# Mutating a minibinder against cytochrome c553

The target is periplasmic monoheme cytochrome c553 from Campylobacterales.

Target sequence: MTTTKKILVSIAILGSITLFANSGESLYKACASCHGANGEKAALGKSEVIKGWDSKKVQNALHGYKDGTYGKVMKGVMKGQVARLSDEDIKALGDYIATFK

Starting binder sequence: SVPEEFLRLVGRMMEDFLRAEARPDFTRREARRLYRKYRRKLLRHKRKNPHDPEFLNAFRQAMVLLERAFREALRIAAQ

All structures and binding effects here are computed predictions that still await experimental testing.

## Trial 1: asparagine 57 to aspartate, glutamate 72 to arginine

In the binder's third helix, Asn57 has no stable contact, while Glu72 forms a salt bridge with target Arg84. Mutating both yields a binder predicted to grip more firmly than the parent sequence, here the starting design.

Asp57 forms a salt bridge with target Lys41, although binder Arg60 now lies near that lysine too. Arg72 rests against target Arg84 despite their shared charge. The new bridge may outweigh these repulsions, but neither mutation can be credited alone. Both carry forward.

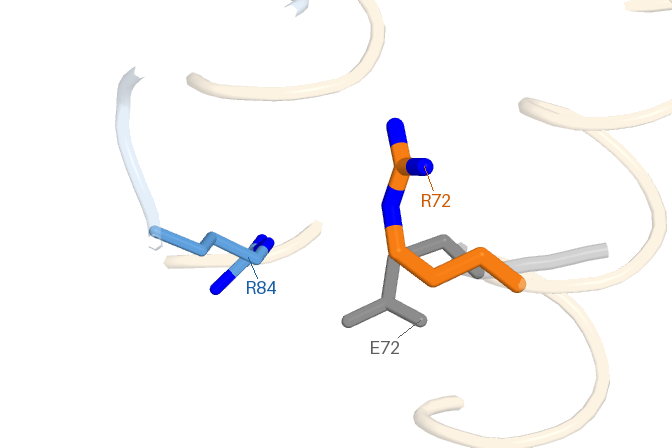
Glutamate 72 to arginine beside target Arg84, with the old side chain gray, the new orange and the target blue. These views use one predicted model apiece and draw its polar contacts as dashes; only those that persist from model to model count as bonds in the text.

## Trial 2: glutamate 15 to aspartate, arginine 72 to glutamate

Glu15, in the binder's first helix, touches target Gly76, and Arg72 meets target Arg84. After both mutations, the modelled binder holds on about as tightly as the parent sequence, which stays.

Glu72 restores its salt bridge, while the shorter Asp15 loses contact. The effects may cancel, or both may be small.

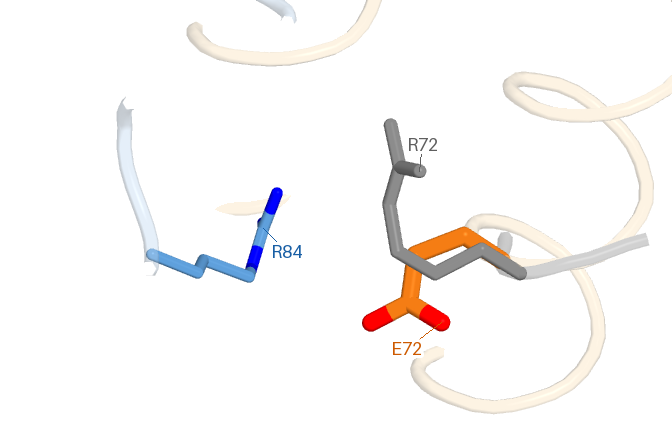
Arginine 72 to glutamate beside target Arg84.

## Trial 3: leucine 7 to tryptophan

Leu7, in the first helix, nestles among target Leu44, Lys46, Val73 and Met74. Should the binder carry tryptophan here, its predicted affinity falls sharply.

No reliable bound arrangement emerges, so contacts cannot explain the loss, though the double ring may be too bulky. Leucine stays.

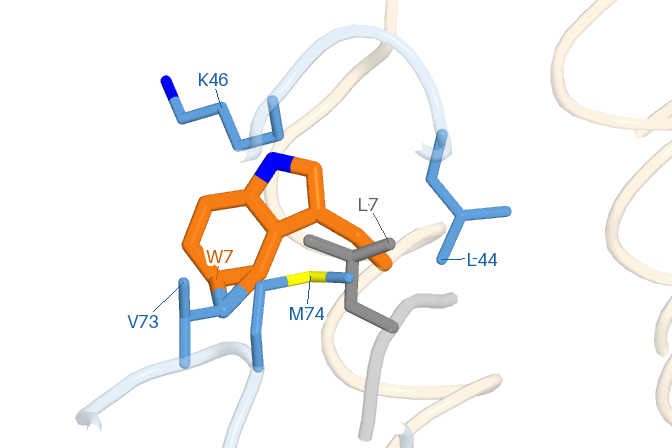
Leucine 7 to tryptophan among target Leu44, Lys46, Val73 and Met74.

## Trial 4: arginine 68 to glutamine

Arg68, in the third helix, lies against target Ala30 and hydrogen-bonds to its backbone. Glutamine yields a binder expected to grip more firmly than the parent sequence.

Gln68 keeps that bond and adds another to target Gln81. Binder Met14, Val64 and Leu65 gain contacts with target Gln81, Ser33 and Cys34 respectively, while binder Glu4 slips from target Val73. The compact amide probably lets the helices settle closer. It carries forward.

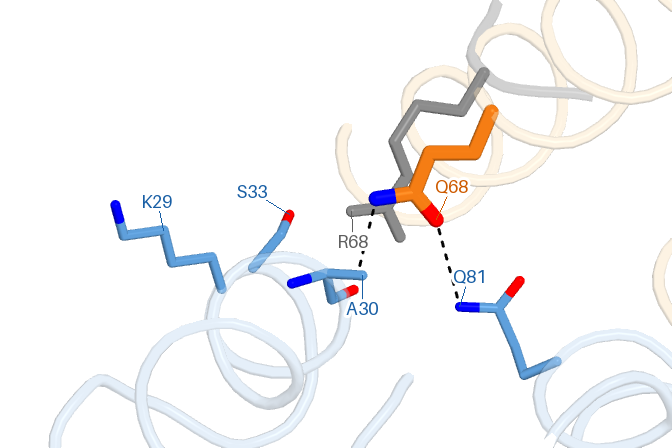
Arginine 68 to glutamine near target Lys29, Ala30, Ser33 and Gln81.

## Trial 5: glycine 11 to leucine, arginine 72 to glutamate

Gly11, in the first helix, grazes target Gly76 and Val77, and Arg72 sits near target Arg84. After these mutations, the modelled binder holds on far more loosely than the parent sequence.

Glu72 regains its bridge and Leu11 meets target Gly76, but binder Leu7, Met14 and Glu15 each lose a contact. Leucine may wedge the helix away, although it is not tested alone. Both are dropped.

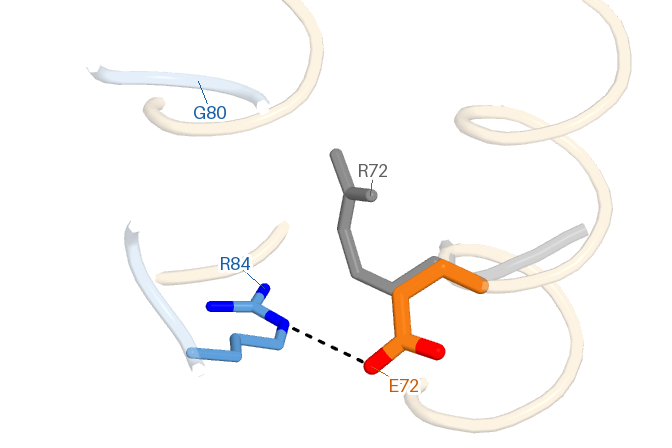
Arginine 72 to glutamate near target Gly80 and Arg84.

## Trial 6: glutamate 4 to lysine, leucine 7 to phenylalanine

In the first helix, Glu4 brushes target Val73, while Leu7 contacts target Leu44, Lys46 and Val73. With both mutations, predicted affinity falls far below that of the parent sequence.

Lys4 makes no lasting contact. Phe7 keeps leucine's partners and adds target Met74, so more contact need not mean a better fit. Aromatic bulk is again a suspect, though the charge reversal may contribute. Neither is kept.

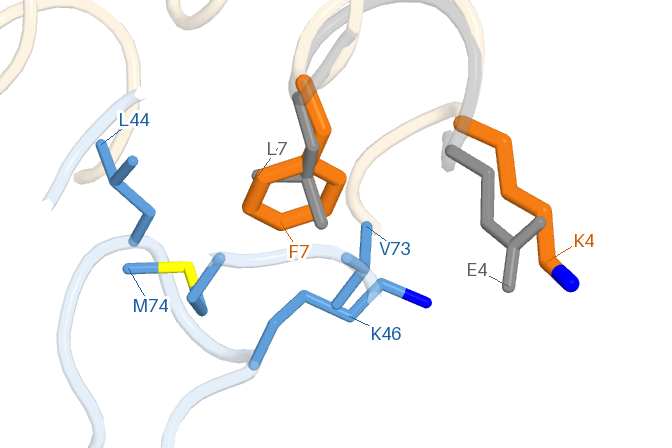
Leucine 7 to phenylalanine and glutamate 4 to lysine, with target Leu44, Lys46, Val73 and Met74.

## Trial 7: leucine 7 to isoleucine, glycine 11 to threonine

Leu7 sits against target Leu44, Lys46 and Val73, while Gly11 scarcely reaches target Gly76 and Val77. Mutating both yields a firmer predicted grip than the parent sequence has.

Ile7 retains the same partners, and Thr11 rests on target Gly76 as binder Glu15 draws back from it. These compact, branched side chains plausibly fill space without crowding. They carry forward as a pair.

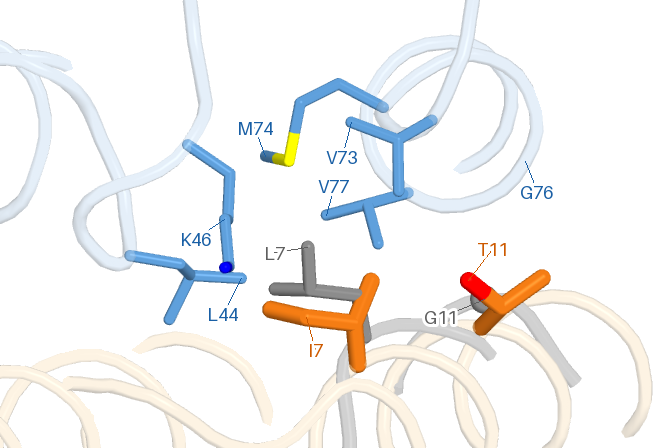
Leucine 7 to isoleucine and glycine 11 to threonine, with target Leu44, Lys46, Val73, Met74, Gly76 and Val77.

## Trial 8: arginine 72 to glutamate

Arg72 now hydrogen-bonds to the backbone of target Gly80 and leans on target Arg84. After this mutation, the modelled binder holds on more loosely than the parent sequence.

Glu72 forms a salt bridge with target Arg84 but cannot donate the backbone bond, which seems worth more in this setting. Arginine stays.

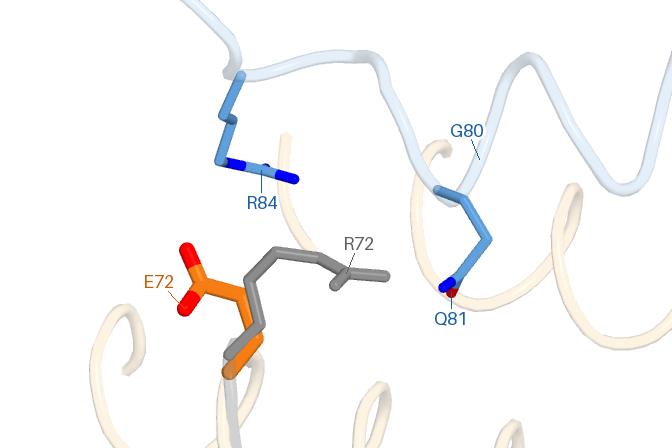
Arginine 72 to glutamate near target Gly80, Gln81 and Arg84.

## Trial 9: glutamine 68 to arginine

Gln68 hydrogen-bonds to the target's Gln81 and Ala30 backbone. Should the binder carry arginine again, its predicted affinity falls.

Arg68 keeps only the backbone bond, and binder Met14 and Leu18 lose contacts. This supports the idea that glutamine helps seat the neighboring helix, and it stays.

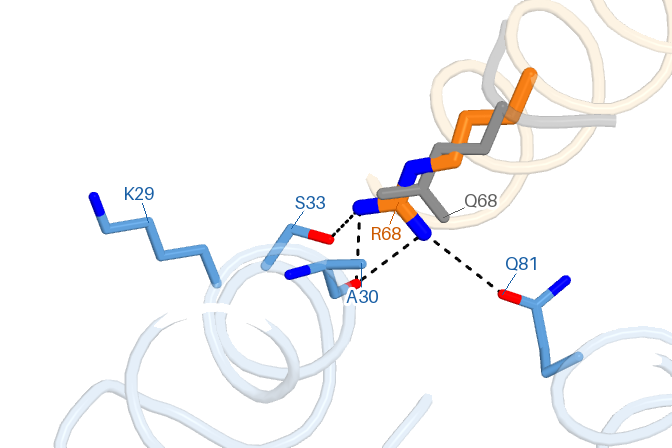
Glutamine 68 to arginine near target Lys29, Ala30, Ser33 and Gln81.

## Trial 10: lysine 41 to glutamate, aspartate 52 to asparagine

The binder's own Lys41, in the second helix, and Asp52, in a loop, lack stable target contacts. Mutating them yields a predicted grip about as firm as that of the parent sequence.

Neither replacement engages the target, which likely explains the tie. Neither is kept.

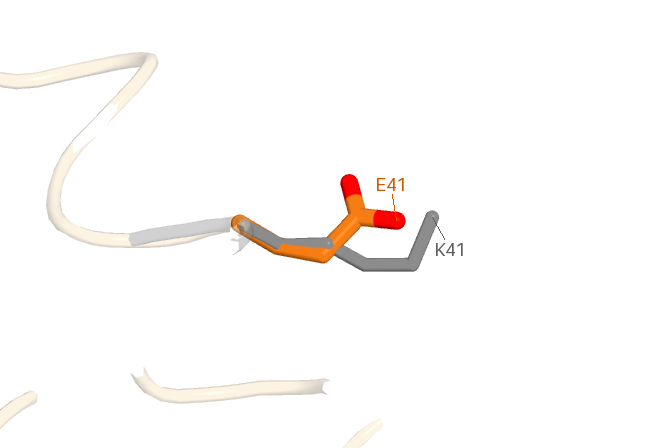
Binder lysine 41 to glutamate, with no target residue close enough to draw.

## Trial 11: isoleucine 76 to leucine

Ile76, in the third helix, touches target Arg84. After mutation to leucine, the modelled binder holds on about as tightly as the parent sequence.

Leu76 makes the same contact, suggesting that either hydrophobic shape serves. Isoleucine stays.

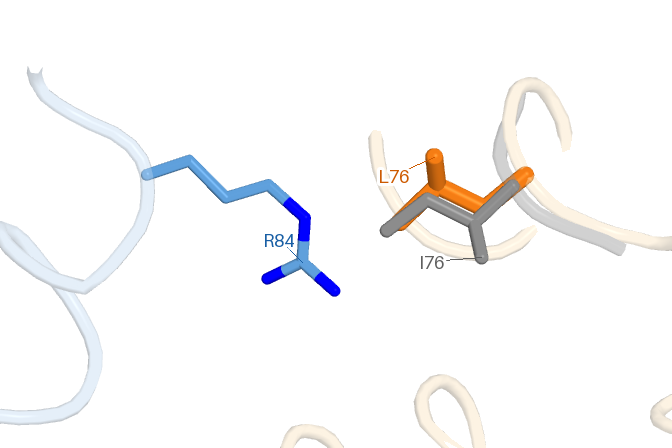
Isoleucine 76 to leucine beside target Arg84.

## Trial 12: glutamine 68 to arginine, arginine 72 to glutamate

Gln68 hydrogen-bonds to target Ala30 and Gln81, and Arg72 to target Gly80. Should both revert to their starting residues, predicted affinity falls.

The bridge to target Arg84 returns, but the bonds to target Gln81 and Gly80 vanish, and binder Met14 and Leu18 lose contacts. The bridge apparently cannot compensate, so the parent sequence stays.

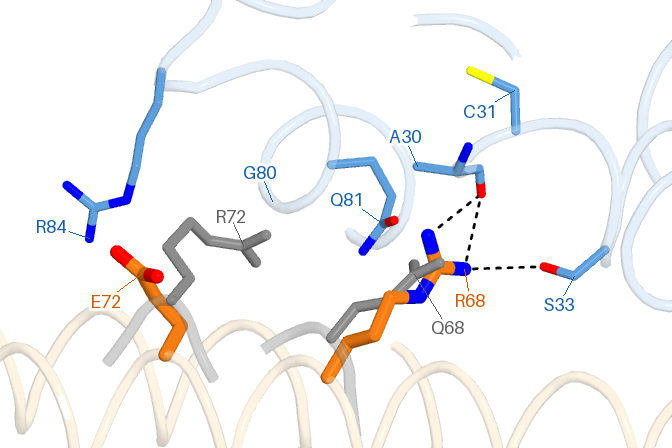
Glutamine 68 to arginine and arginine 72 to glutamate, with target Ala30, Gly80, Gln81 and Arg84.

## Trial 13: arginine 12 to glutamate, glutamate 67 to arginine

Arg12 and Glu67, in the binder's first and third helices, have no lasting target partners. Swapping their charges yields a binder predicted to grip about as firmly as the parent sequence.

The replacements find no partners either, so charge here probably matters little. Both are dropped.

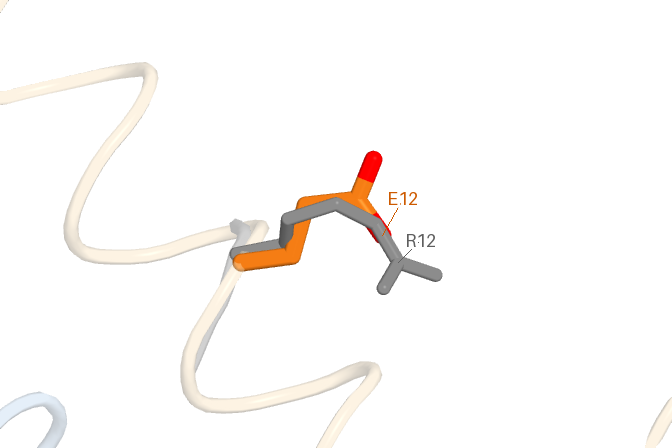
Arginine 12 to glutamate, with no target residue close enough to draw.

## Trial 14: arginine 47 to lysine, isoleucine 76 to leucine

Arg47, in the second helix, lies off the interface, while Ile76 meets target Arg84. After both mutations, the computed hold roughly matches that of the parent sequence, which stays.

Lys47 remains unengaged and Leu76 preserves the contact, as might be expected of conservative changes.

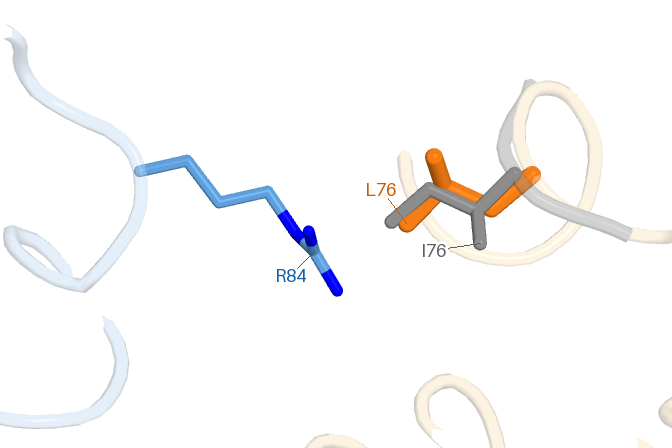
Isoleucine 76 to leucine next to target Arg84.

## Trial 15: glutamine 68 to threonine

Gln68 links the target's Ala30 backbone and Gln81. Should the binder carry threonine here, its expected affinity falls.

Thr68 loses both hydrogen bonds, and binder Leu18 leaves target Lys79. Threonine is polar but probably too short to reach. Glutamine stays.

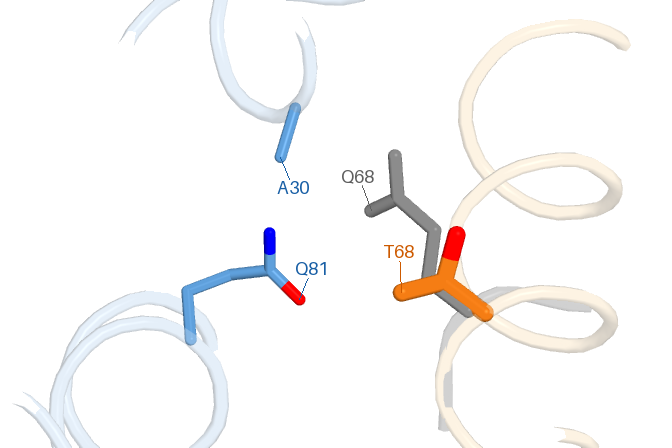
Glutamine 68 to threonine, with target Ala30 and Gln81.

## Trial 16: glutamate 15 to glycine, alanine 62 to valine

Glu15 skims target Gly76, and Ala62, in the third helix, just reaches target Leu44. Mutating both yields a weaker predicted grip than the parent sequence has.

Val62 presses on target Leu44, Gly15 makes no stable contact, and binder Leu18 loses target Lys79. Glycine may loosen the helix, or valine may crowd the interface. Neither is kept.

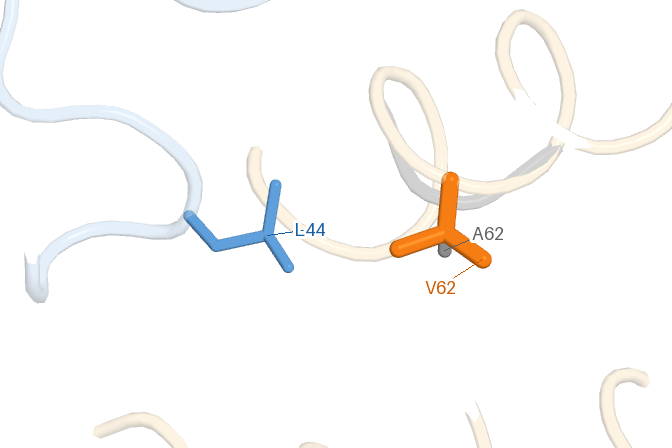
Alanine 62 to valine beside target Leu44.

## Trial 17: arginine 12 to glutamate, isoleucine 76 to leucine

Arg12 has no regular partner, while Ile76 rests on target Arg84. After these mutations, the modelled binder holds on about as tightly as the parent sequence, which stays.

Glu12 remains free and Leu76 keeps the contact, so the target likely meets much the same surface.

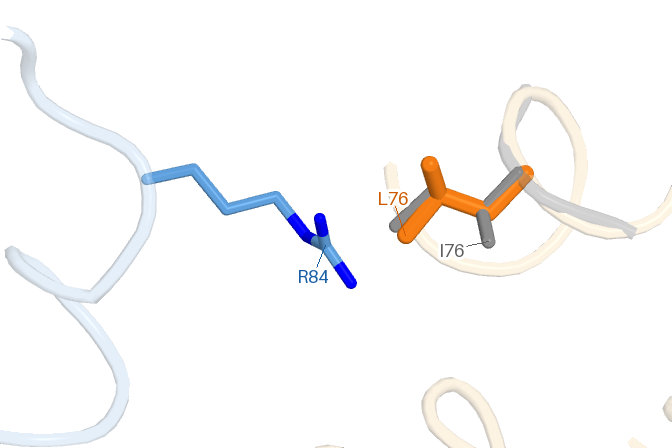
Isoleucine 76 to leucine near target Arg84.

## Trial 18: glutamine 61 to leucine

Gln61, in the third helix, touches target Cys34 and Leu44 and hydrogen-bonds to the latter's backbone. Should the binder carry leucine here, its predicted affinity falls steeply.

Leu61 keeps both neighbors and adds target Ser33, but cannot form the bond. Binder Met14, Leu18 and Ala58 also lose contacts, suggesting that the amide anchors the wider interface. Glutamine stays.

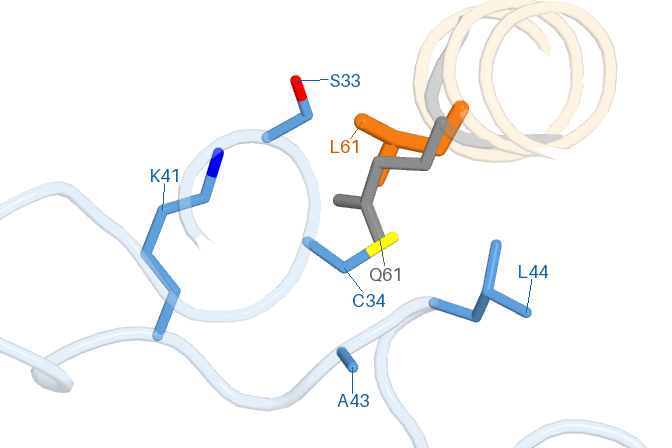
Glutamine 61 to leucine among target Ser33, Cys34, Lys41, Ala43 and Leu44.

## What this target wants from a binder

The best design combines leucine 7 to isoleucine, glycine 11 to threonine, asparagine 57 to aspartate, arginine 68 to glutamine and glutamate 72 to arginine. It is predicted to bind far more tightly than the starting design.

Final sequence: SVPEEFIRLVTRMMEDFLRAEARPDFTRREARRLYRKYRRKLLRHKRKNPHDPEFLDAFRQAMVLLEQAFRRALRIAAQ

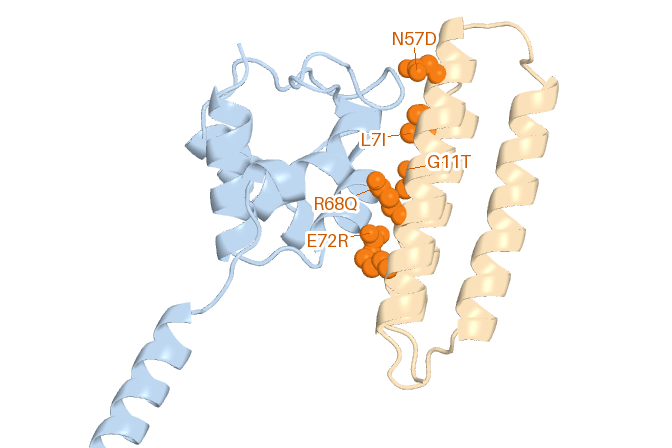
The final complex, with the target pale blue, the binder pale orange and mutated side chains as orange spheres.

On the binder's third helix, the predictions favor side chains that hydrogen-bond to the target's backbone: Gln61 to target Leu44, Gln68 to target Ala30, and Arg72 to target Gly80. Gln68 also bonds to target Gln81, and acidic Asp57 complements target Lys41. On the first helix, they favor aliphatic Ile7 together with small Thr11, alongside hydrophobic contacts from Val10, Met14 and Leu18. Position 76 accepts isoleucine or leucine, and the mutations away from the interface matter little.

The predictions disfavor aromatic rings at binder position 7, leucine at 61, arginine or threonine at 68, and trading the backbone bond at 72 for a salt bridge. More tentatively, they discourage bulk at 11 and glycine at 15 combined with valine at 62.